The binder in this story covers a long, helical stretch of an OmpH family outer membrane protein from Enterobacterales. It is a mixed surface, where leucines and phenylalanines lie among glutamates and arginines.

The target sequence: MKKLFFQIIISIFLLTSKNIFAEKIAIVNINEIFKSMPDREIIVKQLEDEFQSRATELENLERDLRIHIKKLHRDGSSMKKFERKNLESELIAKRNQFTEKANKFEEDTKRRQTEERDKILHRIQETIKSIANKEGYDILIDANAIAYAKNNLDITNYIQKKIK

The starting design, an 82-residue minibinder: MDDEEEFEELIEEWKEELEEAKTLSEYIDLFKDLLEEEEKRGSNPEFIKGVDEIEDALFDAIDKLMRQNFKAGLFDDDDDDD

In silico complex, binder last:
Amino acid sequence: MKKLFFQIIISIFLLTSKNIFAEKIAIVNINEIFKSMPDREIIVKQLEDEFQSRATELENLERDLRIHIKKLHRDGSSMKKFERKNLESELIAKRNQFTEKANKFEEDTKRRQTEERDKILHRIQETIKSIANKEGYDILIDANAIAYAKNNLDITNYIQKKIK
Amino acid sequence: MDDEEEFEELIEEWKEELEEAKTLSEYIDLFKDLLEEEEKRGSNPEFIKGVDEIEDALFDAIDKLMRQNFKAGLFDDDDDDD
């Protein structure tokens, strides 16, 4: 009887002592991982190449627009009314073309940058999820979401080594 | 209020907007405002001189932004101090 009572007490203690081990929390600096990603320079180069011809087109439109503006500014007061009005009409058309293409360029560059950033963040989150499952973390908190944590809770460097 | 005084106020306002602008969209919005005033005022010499300086600075800012946009935009917001 004493042996069975002792086994029940040990079993009860083991159940209550699991609360001591229940929460495993760590801190991850997501922004630091993101900035250190090795494919960052490759993605920048890919985006530059993707938009290079459109950037060159905009530069050419800008240069042509500047030429028309400078001609109007230099010669406009000495032109015949018909000639000046034709140049002004061409200028307006070129301005509209430039502004439309420049706006579209910015929309597309922002969208593509967001898409590529989201791919990197997804890889980081998949690695975090994998490490959390393997290492038994219950919660991983972004360093930017907290006011303070001790450095021994910070696993940023460990995660950086695991991201491929 | 005469046209010259209103024009000087517009030029000063546009200079401030140009100094504060950080994105291509902001520069383009400013350029649209310039376009509207140029359509109204035609070949007024004093307007042209003031606008010409602003347009040159505006296009220089656009060129710089287009060449460097991908590094800053991909990994950084302007307010993050990275």

The binder meets this surface with its second and third helices. All structures here are computed, and each gain or loss in binding is a model's judgment of the interface, with nothing measured. Every mutant is built on, and compared with, the best design so far, called the incumbent.

The first mutant changes phenylalanine 31 to tyrosine in the second helix, where the ring rests on the target's Leu65 and Arg95. This is predicted to weaken binding. The tyrosine hydrogen-bonds to Arg95 but leaves Leu65, so a polar contact seems a poor trade for hydrophobic packing here.

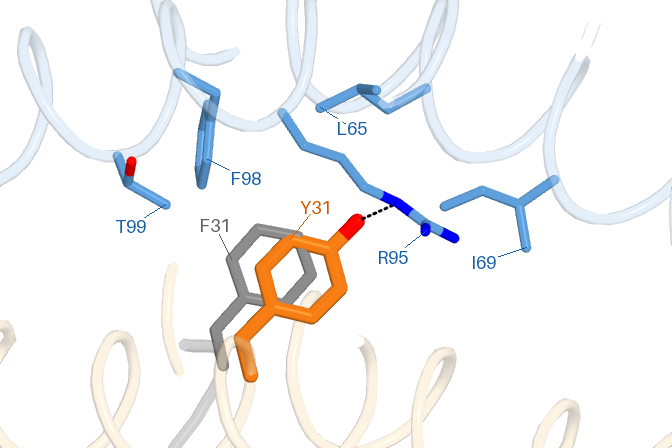
Phenylalanine 31 to tyrosine near the target's Leu65 and Arg95, with the old side chain gray, the new one orange and target residues blue. These views use one predicted model apiece and draw its polar contacts as dashes; the description keeps to bonds found in a majority of the models.

Next comes glycine 42 to isoleucine, at a loop position with no steady hold on the target. Predicted binding stays about the same. The isoleucine reaches the target's Leu72 and His73, but that added packing brings no clear benefit.

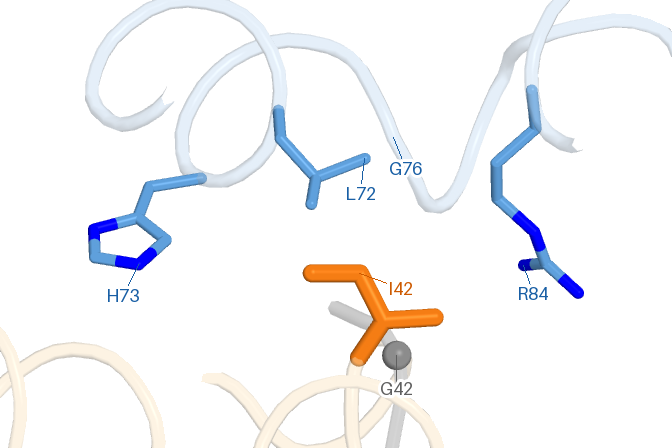
Glycine 42 to isoleucine beside the target's Leu72 and His73, with the old binder laid onto the new pose.

Leucine 24 to alanine trims a second-helix residue that lies against the target's Glu106 and hydrogen-bonds to it through the backbone. The change is predicted to weaken binding sharply, and the model cannot place the binder with confidence. Alanine has the same backbone, so the missing side-chain bulk is the likely cause.

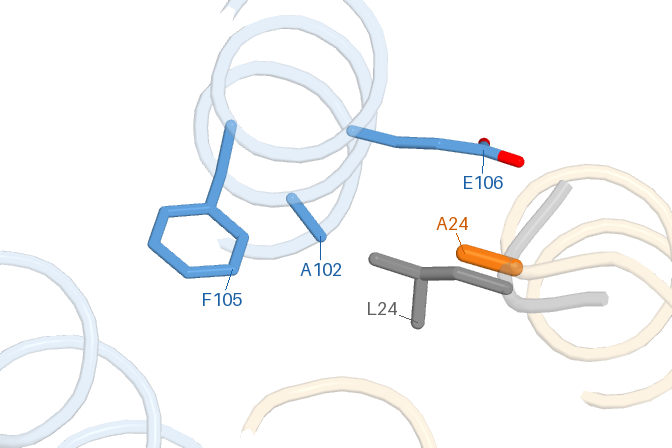
Leucine 24 to alanine near the target's Ala102, Phe105 and Glu106.

Aspartate 82 to glutamate lengthens the binder's last residue, which has no lasting target contact. Predicted binding holds level. The glutamate finds no partner either, as one might expect of a loose acidic tail.

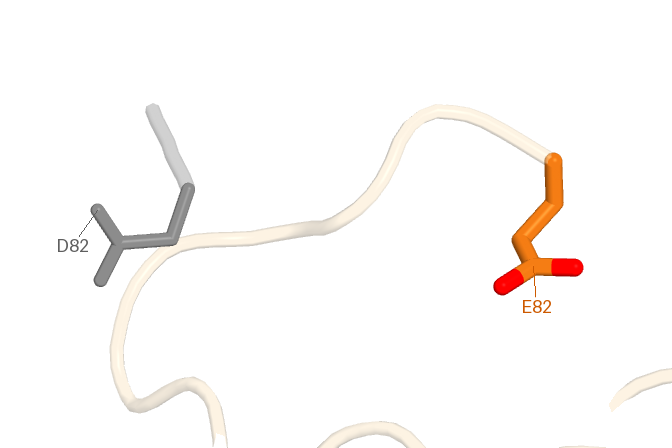
Aspartate 82 to glutamate, with the old binder laid onto the new pose and no target residue close enough to draw.

One mutant combines isoleucine 28 to tyrosine with aspartate 63 to tyrosine. The isoleucine sits on the target's Thr99 and Ala102, while the aspartate, in the third helix, is near the like-charged Glu62. Together they are predicted to weaken binding, and no reliable pose emerges. A large ring may crowd either site, but the two cannot be separated.

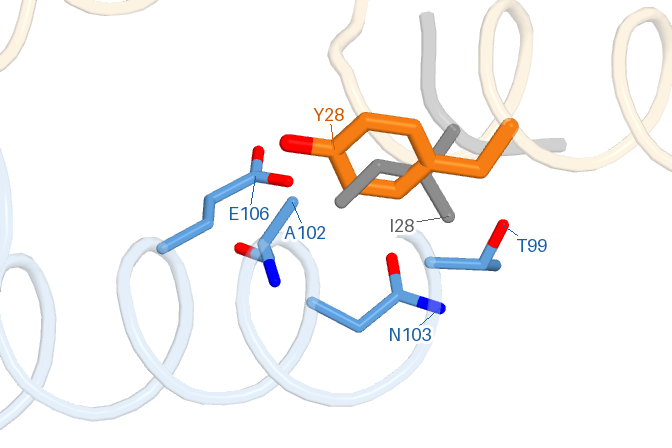
Isoleucine 28 to tyrosine near the target's Thr99, Ala102, Asn103 and Glu106.

Phenylalanine 31 to isoleucine arrives with aspartate 82 to alanine, altering both the ring on the target's Leu65 and Arg95 and the free tail. The pair is predicted to weaken binding greatly, leaving the binder's placement uncertain. Losing the flat ring is the natural suspect, although neither change is tested alone.

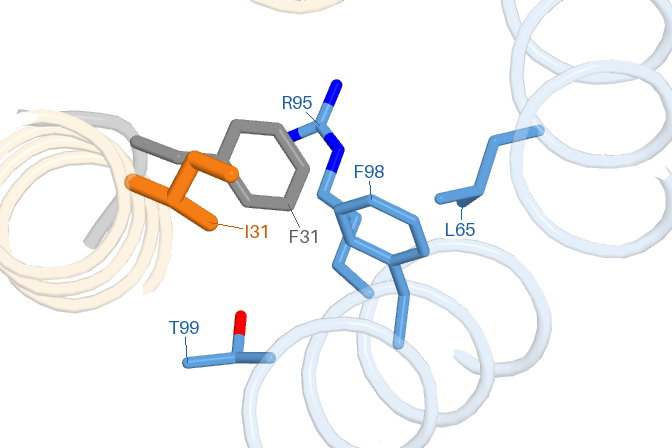
Phenylalanine 31 to isoleucine among the target's Leu65, Arg95, Phe98 and Thr99.

Leucine 74 to aspartate puts a charge late in the third helix, where the leucine touches the target's Val44 and Gln113. Binding is predicted to be much as before. The aspartate makes a backbone hydrogen bond to the target's Arg117, and the binder's Phe75 picks up Leu47 and Gln113, perhaps making up for the lost packing.

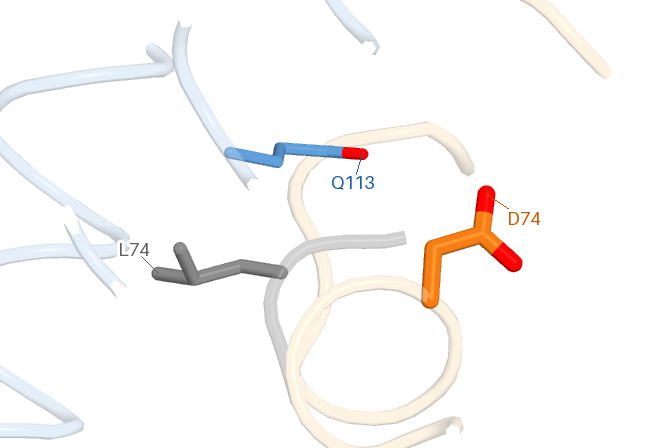
Leucine 74 to aspartate by the target's Gln113, with the old binder laid onto the new pose.

Methionine 66 to isoleucine alters a third-helix residue that leans on the target's Leu58. This is predicted to strengthen binding, and the mutant becomes the incumbent. The isoleucine keeps Leu58 and adds Ala55, Glu59 and Phe105, while the binder's Arg67 and Lys71 also find contacts. A stiffer, branched side chain probably seats better on this largely hydrophobic patch than flexible methionine does.

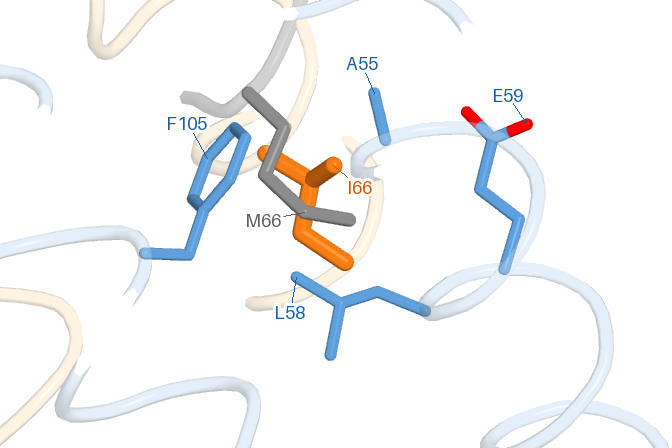
Methionine 66 to isoleucine among the target's Ala55, Leu58, Glu59 and Phe105.

With Ile66 in place, the next change is leucine 74 to tyrosine; the leucine now lies against the target's Arg117. Predicted binding hardly moves. The ring only grazes Gln113 and Arg117, and contacts gained elsewhere may be offset by others lost.

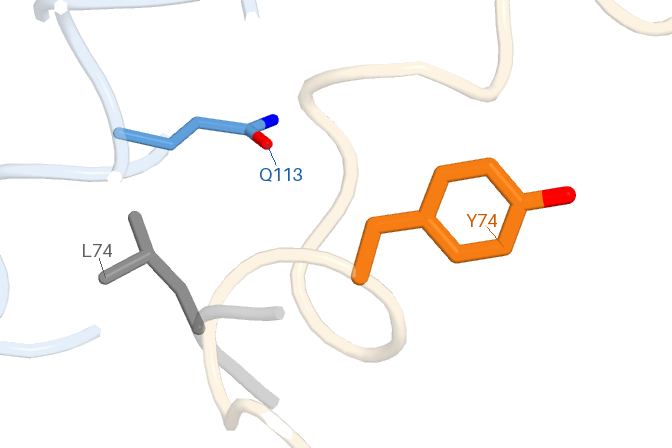
Leucine 74 to tyrosine by the target's Gln113, with the old binder laid onto the new pose.

Glutamate 39 to lysine, in the second helix, is paired with glycine 42 to isoleucine. The old residues just brush the target's Ile92 and Arg84, respectively. The combination is predicted to strengthen binding, and both changes pass into the new incumbent. Lys39 settles against the target's Glu88, and Ile42 against Leu72, Gly76 and Arg84. A positive charge beside Glu88 plausibly helps, and Ile42 alone was neutral in an earlier design, but the two may work together.

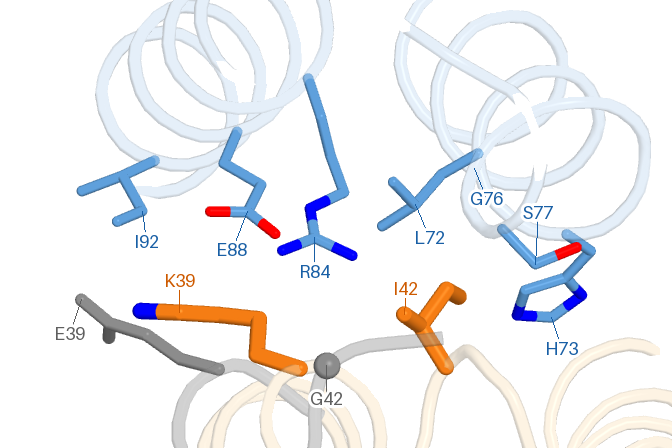
Glutamate 39 to lysine and glycine 42 to isoleucine near the target's Leu72, Arg84, Glu88 and Ile92.

Leucine 74 to tyrosine returns on this background, with the leucine still on the target's Arg117. The prediction is essentially unchanged binding. The tyrosine now rests on Gln113, and the position seems indifferent to the extra bulk.

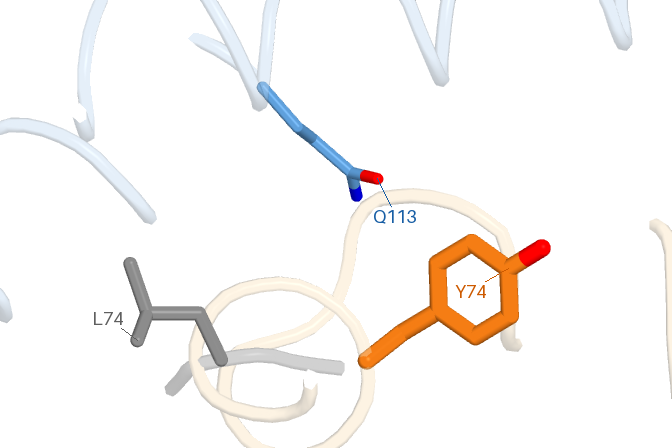
Leucine 74 to tyrosine near the target's Gln113, with the old binder laid onto the new pose.

Another mutant joins threonine 23 to serine with glutamate 38 to serine. The loop threonine skims the target's Glu106 and Lys110; the second-helix glutamate touches Ile69 and hydrogen-bonds to His73. No real difference in binding is predicted. Ser23 still skims Glu106 and Ser38 keeps the bond to His73, so a small polar group may suffice.

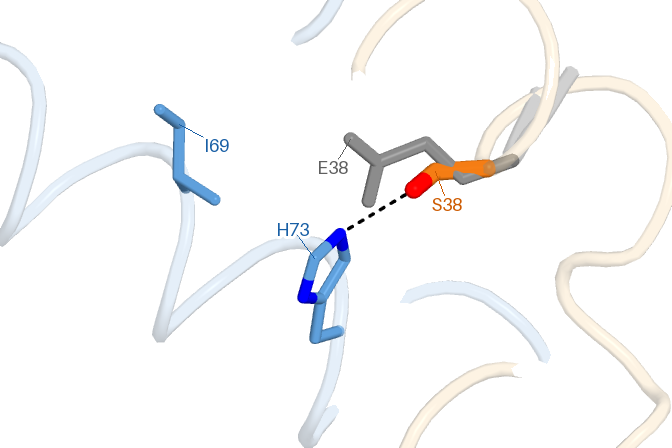
Glutamate 38 to serine beside the target's Ile69 and His73.

Lysine 39 to methionine takes the charge off the side chain lying on the target's Glu88. That is predicted to weaken binding. Methionine touches Leu72 and Leu91 as well as Glu88, yet the wider contact does not pay. Since the position has now held an acid, a base and a neutral chain, a preference for positive charge is a reasonable inference.

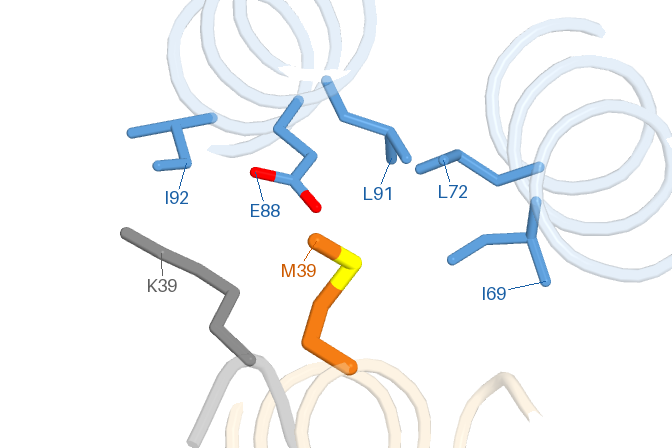
Lysine 39 to methionine near the target's Leu72, Glu88 and Leu91.

Arginine 67 to glutamate reverses a third-helix charge that forms a salt bridge with the target's Glu59. Predicted binding stays roughly where it was. The new glutamate faces a like charge, so the contacts do not explain the tolerance.

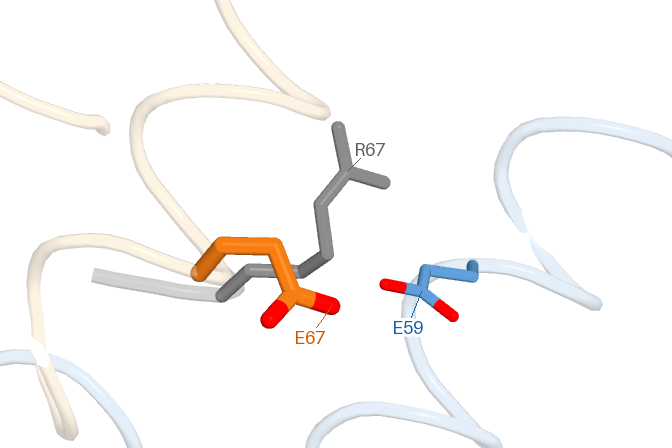
Arginine 67 to glutamate opposite the target's Glu59.

Lysine 32 to isoleucine replaces a second-helix side chain that runs against the target's Arg95. The model predicts similar binding. Isoleucine makes the same contact, suggesting that either hydrocarbon stretch will serve.

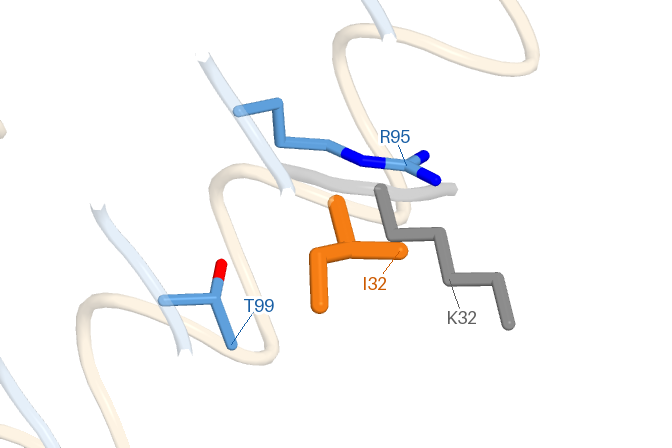
Lysine 32 to isoleucine near the target's Arg95 and Thr99.

Glutamate 36 to glycine comes together with aspartate 52 to alanine. The glutamate, in the second helix, only just reaches the target's Arg95; the aspartate, in the third, forms a salt bridge with Lys70 and a hydrogen bond with His73. The pair is predicted to weaken binding severely. Gly36 has no stable contact, and Ala52 merely brushes Ile69 and His73. The lost polar bonds could be responsible, but so could a glycine loosening its helix.

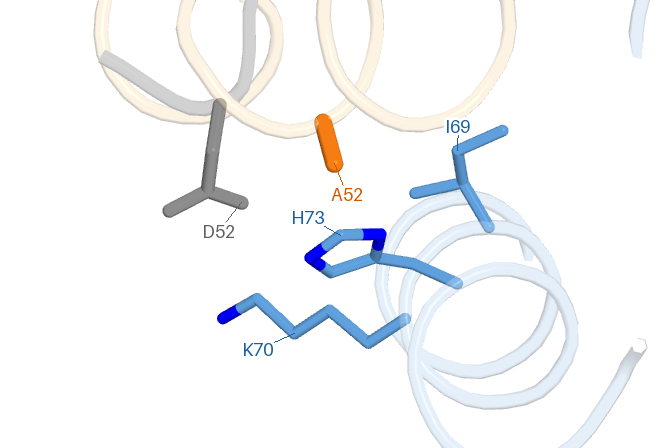
Aspartate 52 to alanine near the target's Ile69, Lys70 and His73.

Glutamate 55 to leucine removes a third-helix hydrogen bond to the target's His73. The change is predicted to strengthen binding and is kept. The binder shifts its pose, bringing Leu55 onto the target's Glu62, Arg66 and Phe98, while its own Phe31 also gains Phe98. Leucine probably suits that ring and the neighboring hydrocarbon stems better than a charge would, though the rearrangement may share the credit.

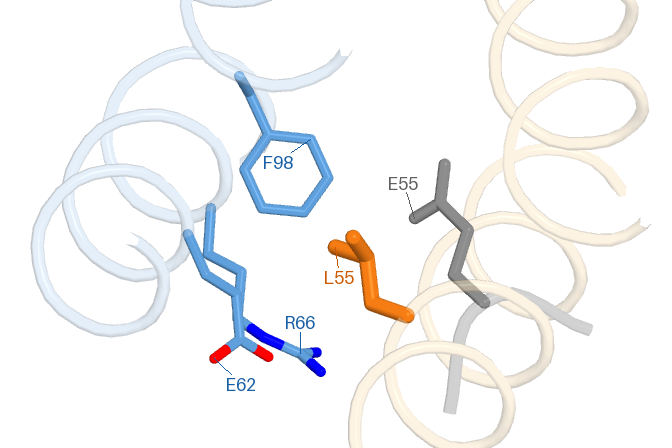
Glutamate 55 to leucine by the target's Glu62, Arg66 and Phe98, with the old binder laid onto the new pose.

That mutant is the best overall. It carries Lys39, Ile42, Leu55 and Ile66, has a confidently modelled interface, and is predicted to bind far more strongly than the starting design.

Its sequence: MDDEEEFEELIEEWKEELEEAKTLSEYIDLFKDLLEEEKKRISNPEFIKGVDEILDALFDAIDKLIRQNFKAGLFDDDDDDD

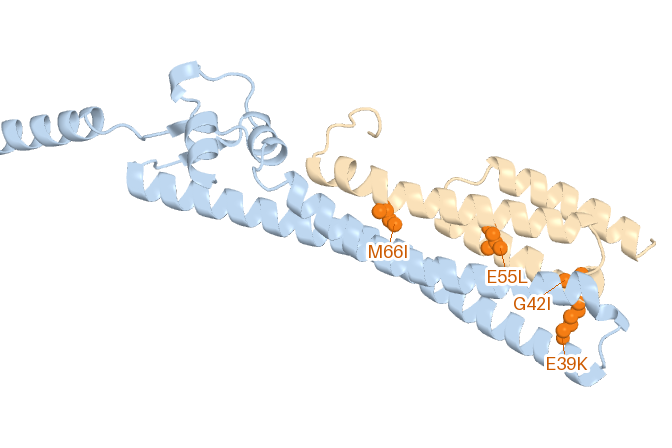
The final complex, with the target pale blue, the binder pale orange and side chains that differ from the start as orange spheres.

For this target, the predictions favor hydrophobic packing around its Phe98 and Phe105, flanked by complementary charges. On the binder, that means leucine at 55 and phenylalanine at 31 against the target's Phe98, isoleucine at 66 by Phe51 and Phe105, and a full-sized leucine at 24 on Glu106. Lysine at 39 is favored beside the target's Glu88, accompanied by isoleucine at 42 on Leu72 and His73. The binder's Glu36 and Asp52, which finish in salt bridges with the target's Arg95 and Arg66, are worth keeping, though they were only tested together.

Binder positions 23, 32, 38, 67, 74 and 82 tolerate the changes tried. The predictions argue against shrinking Leu24, replacing Phe31, swapping Lys39 for methionine, putting tyrosines at both 28 and 63, or stripping both acids from 36 and 52.